# Side-chain swaps in a minibinder against a cupin domain protein

The target was a cupin type-2 domain-containing protein. Its site combined loop, strand and helix residues and faced two helices of a 67-residue minibinder. All structures and binding effects described here were predicted by a model, not observed in experiments.

Target sequence: MIWMLIKSIDNCSYTQVMDKTNLCELLHPKNENIEIGCSLAHAILEPGKASLPHKLNKSVEVYYILEGEGKMHIDNESAPVKPGDAIYIPPGSSQWIENLGDDPLKFLCVVTPPWQENDEELCI

Starting binder: SRQQRRAELEARIASLLDQIEEVYNQLVANEPNLGSDEGRRREAELKTRGRSLIAELKQARDQLNAA

Predicted starting complex, target first:
């Protein structure tokens, strides 16, 4: 009997979420019935795709870029991002990311406190 | 039926997300026009429509979660 909780992208069901990214939530306290101060998801944007502008009202979000190239937008600022980059997104800031490359853009999303649907809004 | 209601809500949500994405695309296309009164009026109209669609999306998602 194994008591370790191990979640793998190999067994993940990706869904397109409200901001149009394909996302698999790997660890969330409500999904795993565990105590953890954050949630962790793996996200994929295909070439030429972008997330819709959105914000989290209470939670901080961090992206960590695993593969591909993109451009990150936070409020009125933008910058190119590449594998190995970590991006801090404060609560209340409008955020969106676009895939500028020819390969899938893949990144981790860490959200603290853990992501909640009622915390997320699309921005105009 | 409950299954039919859920399918209708899911279809409504998908349709709303497509419409919201189109509003974002039209806002981007209108950016070069913001130097004119017409362009700024168009921006305001698009933002008003976008906010209305987002409110409808929230309502539809709340109903789906309650079903």
């Amino acid at each position: 009997m194994i008591w370790m909780l191990i979640k793998s992208i190999d067994n993940c069901s990706y869904t397109q979420v409200m901001d149009k990214t394909n996302l698999c939530e790997l660890l969330h306290p409500k999904n795993e019935n565990i105590e953890i101060g954050c949630s962790l998801a793996h996200a994929i944007l295909e070439p030429g795709k972008a997330s819709l502008p959105h914000k989290l009202n209470k939670s901080v979000e961090v992206y960590y870029i695993l593969e591909g190239e993109g451009k990150m937008h936070i409020d009125n600022e933008s910058a190119p991002v590449k594998p190995g980059d970590a991006i801090y997104i404060p609560p209340g800031s409008s955020q969106w990311i676009e895939n500028l490359g020819d390969d899938p853009l893949k990144f981790l999303c860490v959200v603290t406190p853990p992501w909640q649907e009622n915390d997320e809004e699309l921005c105009i | 039926s409950r299954q039919q209601r859920r399918a209708e809500l899911e279809a409504r949500i998908a349709s709303l997300l497509d419409q919201i994405e189109e509003v974002y695309n039209q806002l981007v296309a209108n950016e070069p026009n913001l130097g004119s009164d017409e362009g700024r009026r168009r921006e305001a109209e698009l933002k008003t429509r976008g906010r209305s669609l987002i409110a409808e999306l929230k309502q539809a998602r709340d109903q789906l979660n309650a079903a």

At the start, the binder covered target Met18, Leu52, Pro53 and the C-terminal stretch of Leu122, Cys123 and Ile124. Target Lys20 and Glu117 added salt bridges to this largely nonpolar interface. Every swap refers to a binder position.

## Tyr24Lys/Arg61Thr

Tyr24, on helix 1, lay against target Leu52, Pro53, Cys123 and Ile124 and made backbone hydrogen bonds. Arg61, on helix 2, touched target Met18 and paired with Glu117. With both swapped, predicted binding was essentially unchanged, and the start was retained. Lys24 met target Pro53 and Trp96, and binder Val28 also reached Trp96, possibly offsetting the lost polar bonds.

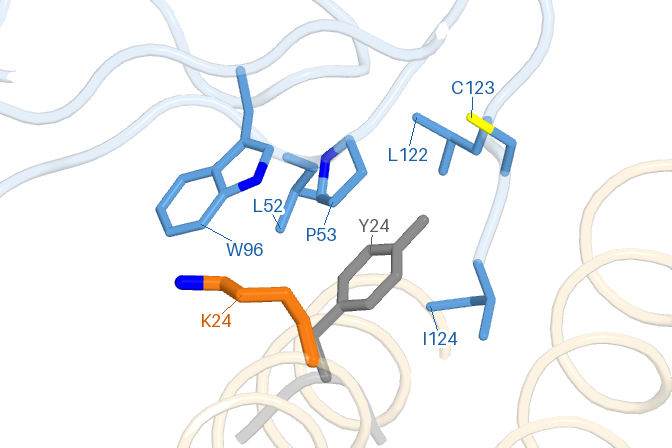
Tyr24Lys near target Pro53, Trp96 and Cys123, with the old side chain gray, the new one orange and target residues blue. Here and below, any dashes link polar atoms that lie close in one sampled model; the description keeps to bonds found in a majority of the models.

## Gly50Arg

Gly50, on helix 2, only grazed target Ile124. Arginine was predicted to weaken binding greatly. The binder could not be placed reliably, suggesting that its original orientation left little room for a long side chain here.

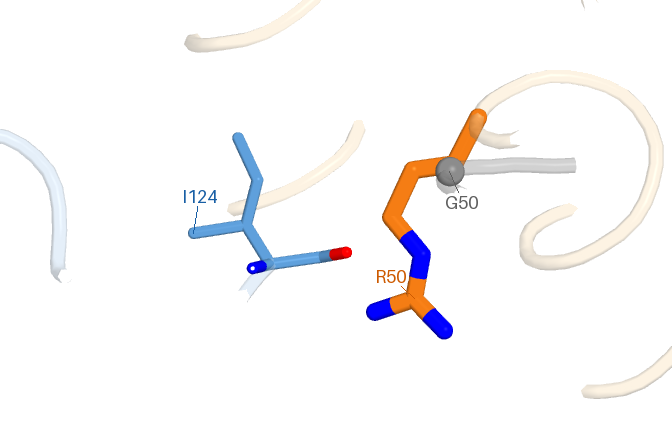
Gly50Arg beside target Ile124.

## Tyr24Met/Ile54Met/Asn65Arg

This design replaced Tyr24 along with Ile54, which touched target Leu122 and Ile124, and Asn65, which hydrogen-bonded to target Glu117. Predicted binding was reduced. Met54 kept its neighbors and Arg65 formed a salt bridge, but Met24 retained only target Pro53 and Ile124. Losing the tyrosine's hydrogen bonds without gaining target Trp96 may have contributed.

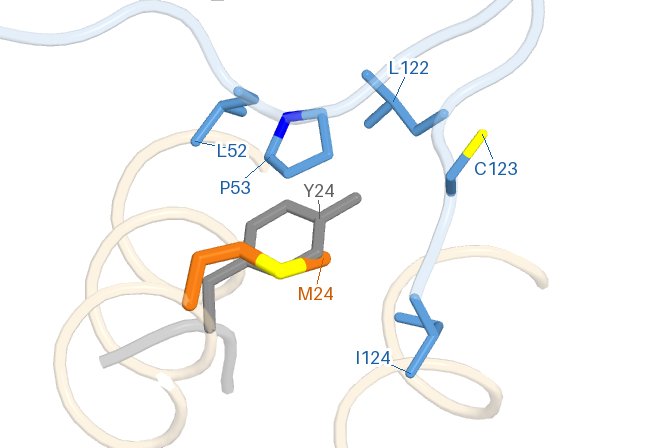
Tyr24Met among target Leu52, Pro53, Cys123 and Ile124.

## Leu17Met/Ile54Arg

Leu17 rested on target Met18, and Ile54 on target Leu122 and Ile124. The double swap was far less likely to bind, by the model, and gave no dependable complex. A charge among nonpolar residues at position 54 was a plausible cause, though it was not tested alone.

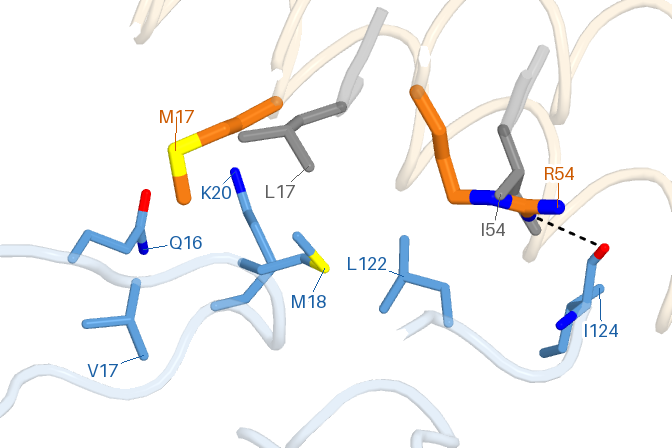
Leu17Met/Ile54Arg with target Met18, Lys20, Leu122 and Ile124.

## Arg12Lys/Lys47Glu

Arg12 had no lasting partner, while Lys47 lay against target Ile124. The swaps left predicted binding about the same and were not kept. Lys12 stayed out of the interface and Glu47 still touched Ile124, so that contact probably depended little on charge.

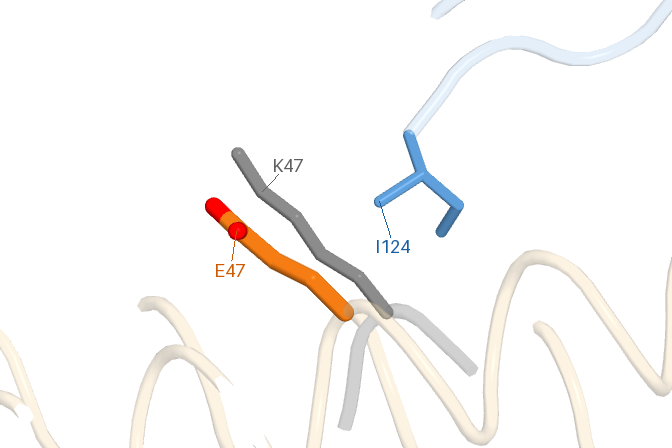
Lys47Glu next to target Ile124.

## Arg61Leu

Arg61, which spanned target Met18 and Glu117, was now replaced alone. Leucine was predicted to impair binding. It only brushed both residues, presumably lacking the reach and charge of arginine. Threonine had lost the same salt bridge without a net penalty, but the accompanying Tyr24Lys may have compensated.

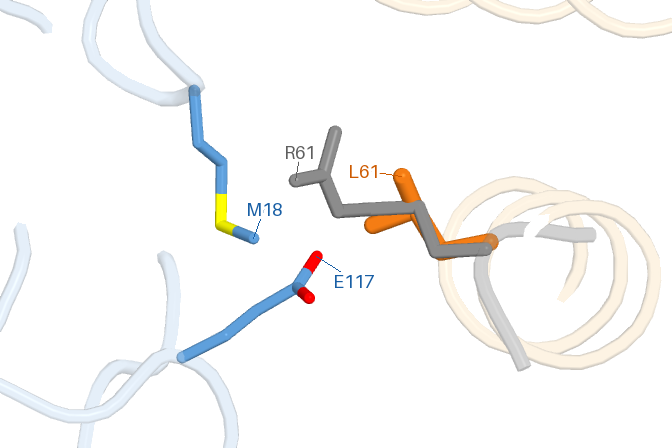
Arg61Leu with target Met18 and Glu117.

## Glu21Tyr

Glu21, on helix 1, formed a salt bridge with target Lys20 and touched Leu52. With tyrosine, predicted binding was improved, and this became the best design so far. Tyr21 lay against both residues and hydrogen-bonded to the backbone of target Met18, while binder Arg51 bonded to that of target Ile124. These gains apparently outweighed the loss of the salt bridges from binder Glu21 and Asp18.

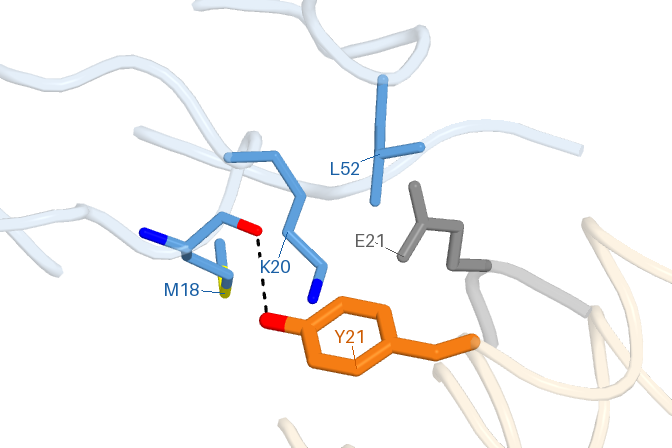
Glu21Tyr among target Met18, Lys20 and Leu52.

## Tyr24Ile/Glu56Gln/Leu57Ala

In the Tyr21 design, Tyr24 still bonded to the backbone of target Pro53 and Cys123, Glu56 had no regular partner, and Leu57 skimmed target Met18. Swapping all three sharply reduced predicted binding. Ile24 touched only target Leu52 and Pro53, and the backbone bonds from binder positions 21, 24 and 51 disappeared. That loss offered a likely explanation, although no single swap could be blamed.

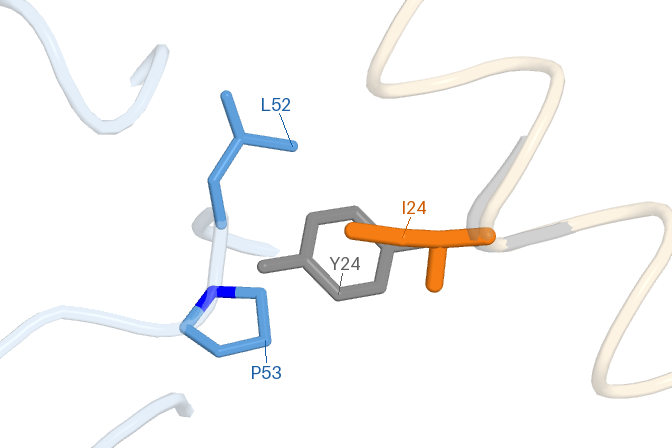
Tyr24Ile near target Leu52 and Pro53, with the old binder superimposed on the new pose.

## Gly50Gln/Arg61Phe

Gly50 sat at the edge of target Ile124, and Arg61 engaged target Met18 and Glu117. Together the swaps were predicted to impair binding severely. No reliable arrangement emerged; crowding at position 50 and removal of the salt bridge could both have played a part.

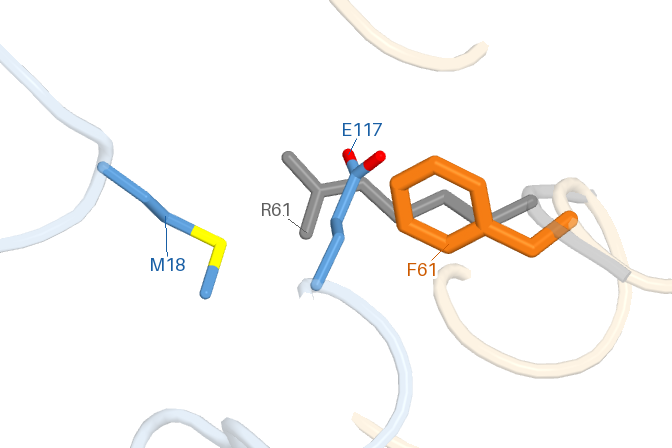
Arg61Phe near target Met18 and Glu117, with the variant superimposed on the earlier pose.

## Tyr21Met

Tyr21 contacted target Lys20, Leu52 and the Met18 backbone. By the model, methionine made the design much less likely to bind. It still touched Lys20 and Leu52, but the backbone bond was gone, as was that of binder Arg51. Methionine offered neither tyrosine's hydroxyl nor glutamate's charge, suggesting that this position needed a polar interaction.

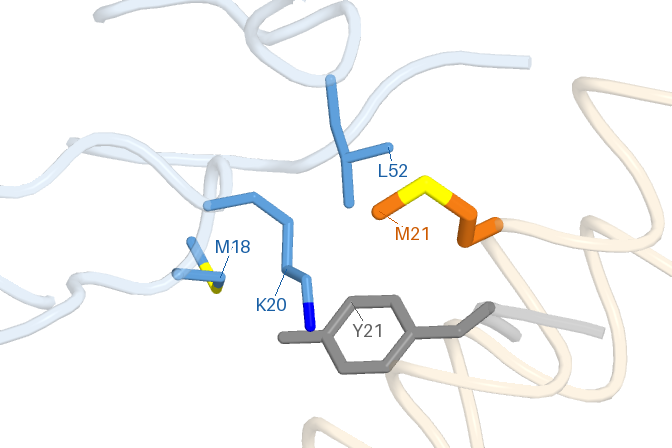
Tyr21Met with target Met18, Lys20 and Leu52.

## Ile20Trp/Lys47Trp/Gly50Trp

Ile20 lightly touched target Leu122, while Lys47 and, marginally, Gly50 met target Ile124. Three tryptophans left predicted binding roughly level and were not carried forward. The binder adopted a different pose, with Trp20 on target Ala50 and Leu52, Trp50 on target Pro53 and Trp96, and Trp47 unengaged. Repositioning may explain why bulk at position 50 was tolerated here.

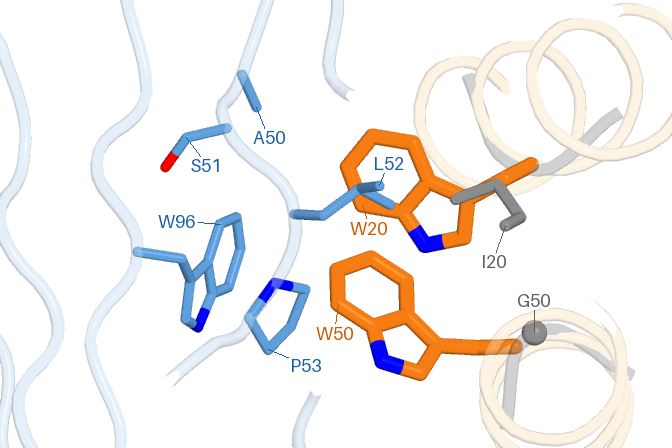
Ile20Trp/Gly50Trp near target Ala50, Leu52, Pro53 and Trp96, with the old binder superimposed on the new pose.

## Tyr21Glu/Tyr24His/Arg51Lys

All three outgoing residues hydrogen-bonded to the target backbone: Tyr21 at Met18, Tyr24 at Pro53 and Cys123, and Arg51 at Ile124. The combination was predicted to strengthen binding and became the best design so far. His24 settled against target Pro53 and Trp96, and binder Glu21 and Asp18 again paired with target Lys20. Lys51 made little contact, but binder Ile20 and Val23 engaged target Leu122 and Ile124, respectively. Salt bridges and new packing seemed to more than replace the backbone bonds.

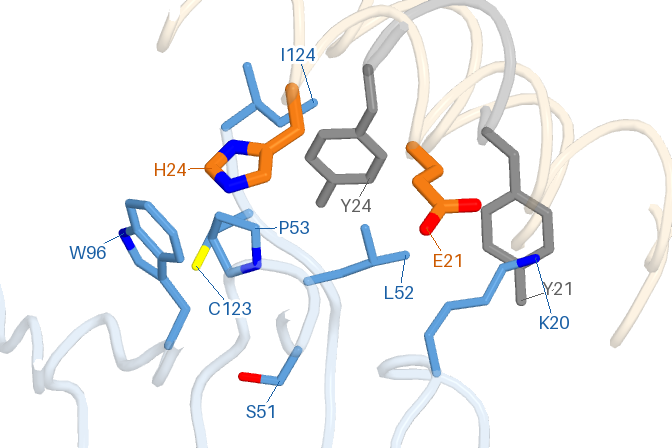
Tyr24His/Tyr21Glu with target Lys20, Leu52, Pro53 and Trp96.

## Leu27Met

Leu27, on helix 1, just reached target Ile124. Predicted binding was little changed by methionine, so leucine stayed. Met27 made fuller contact with Ile124, which apparently added little.

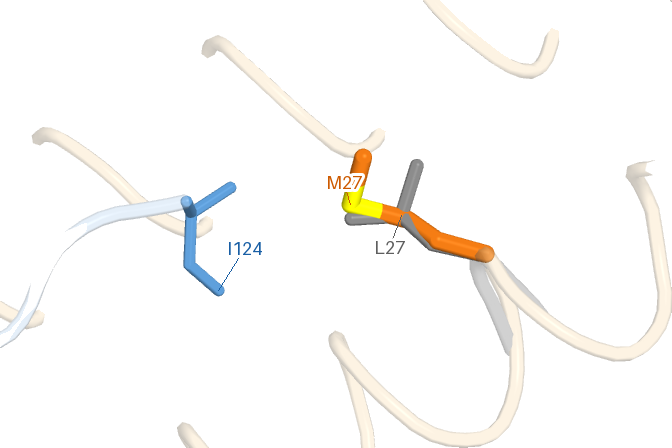
Leu27Met beside target Ile124.

## Ile20Leu/Leu57Ala

Ile20 lay against target Leu122, and Leu57 against target Met18 and Leu122. This pair was predicted to improve binding and was carried forward. Leu20 contacted target Leu52 and Ile124, whereas Ala57 scarcely reached Met18. Binder Leu17 gained target Lys20 and Leu52, and binder Leu27 gained target Ile124. Helix 1 may have seated more closely, through either swap or both.

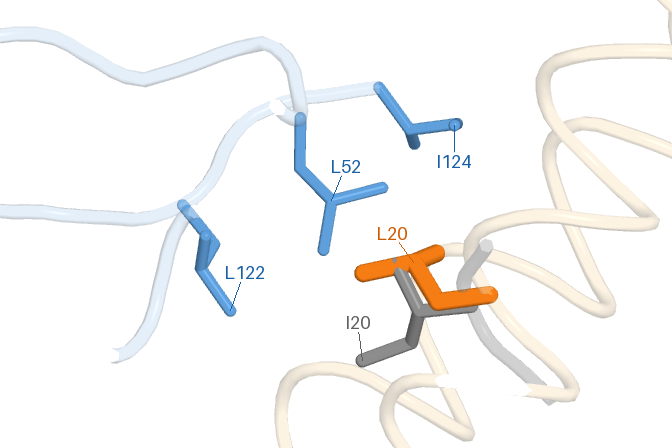
Ile20Leu among target Leu52, Leu122 and Ile124.

## His24Tyr/Arg49Ile

His24 touched target Pro53 and Trp96, and Arg49 had no consistent contact. Predicted binding was reduced after the swaps. Ile49 remained unengaged, while Tyr24 bonded to the backbone of target Cys123 but missed Trp96. Binder Val28 also lost Trp96, and binder Leu20 lost target Ile124, which probably cost more than the bond returned.

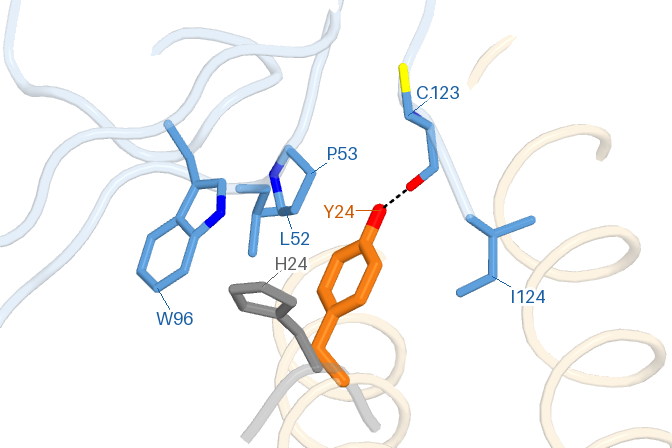
His24Tyr with target Pro53, Trp96, Cys123 and Ile124.

## Ile54Met

Ile54 covered target Leu122, Cys123 and Ile124. The methionine design was about as likely to bind, by the model, and was not adopted. Met54 kept the same partners, suggesting that nonpolar character mattered more here than exact shape.

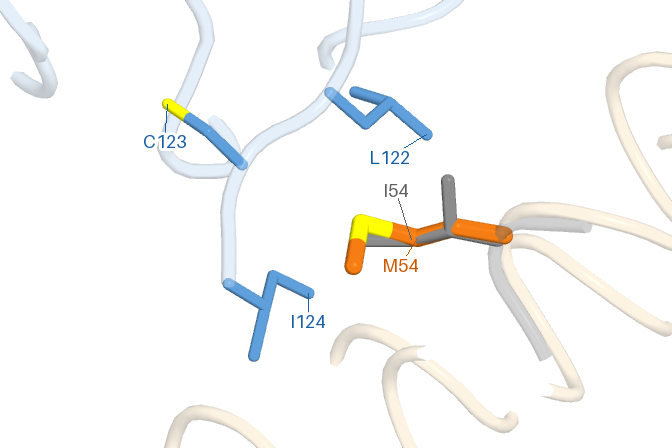
Ile54Met against target Leu122, Cys123 and Ile124.

## Leu20Ile/His24Tyr

Leu20 bridged target Leu52 and Ile124, and His24 met target Pro53 and Trp96. Restoring both starting residues was predicted to weaken binding. Ile20 made only glancing contacts, and Tyr24 regained its bond to target Cys123 while both it and binder Val28 missed target Trp96. The recurrence suggested that histidine suited this version of the interface better, although neither return to tyrosine was made alone.

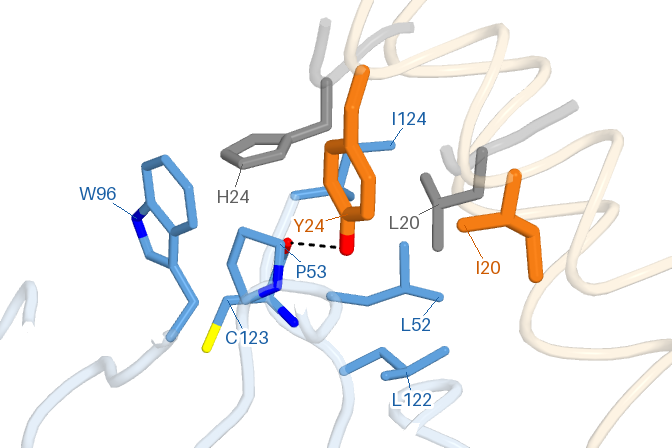
His24Tyr/Leu20Ile with target Leu52, Pro53, Trp96 and Leu122.

## The Ile20Leu/Tyr24His/Arg51Lys/Leu57Ala design

The best design overall carried these four swaps, and its predicted binding was greatly improved over the start, with a confidently modelled interface.

Final binder: SRQQRRAELEARIASLLDQLEEVHNQLVANEPNLGSDEGRRREAELKTRGKSLIAEAKQARDQLNAA

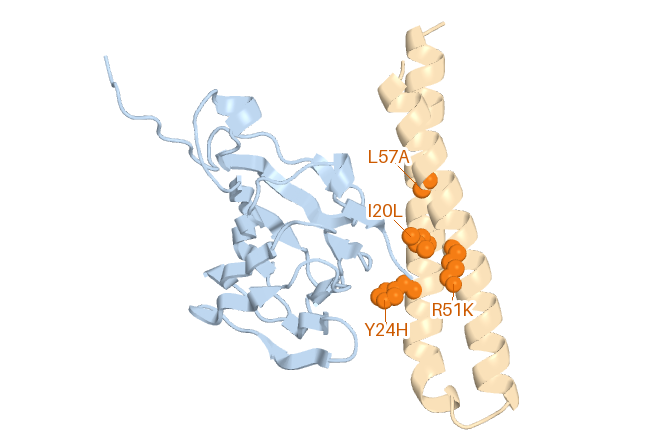
The final complex, with the target pale blue, the binder pale orange and side chains that differ from the start as orange spheres.

The predictions favored a nonpolar core, with binder Leu17, Leu20, Val23, Leu27 and Ile54 covering target Met18, Leu52 and the C-terminal stretch, and binder His24 and Val28 extending to target Trp96. Around it they favored complementary polar groups: binder Asp18 and Glu21 for target Lys20, and binder Arg61 and Asn65 for target Glu117. Position 21 appeared to need a salt bridge or hydrogen bond, and position 54 accepted either isoleucine or methionine.

The predictions argued against methionine at 21, leucine at 61 and, in this orientation, a long side chain in place of Gly50. On the weaker evidence of combined swaps, they also disfavored a charge at 54 and a purely nonpolar side chain at 24.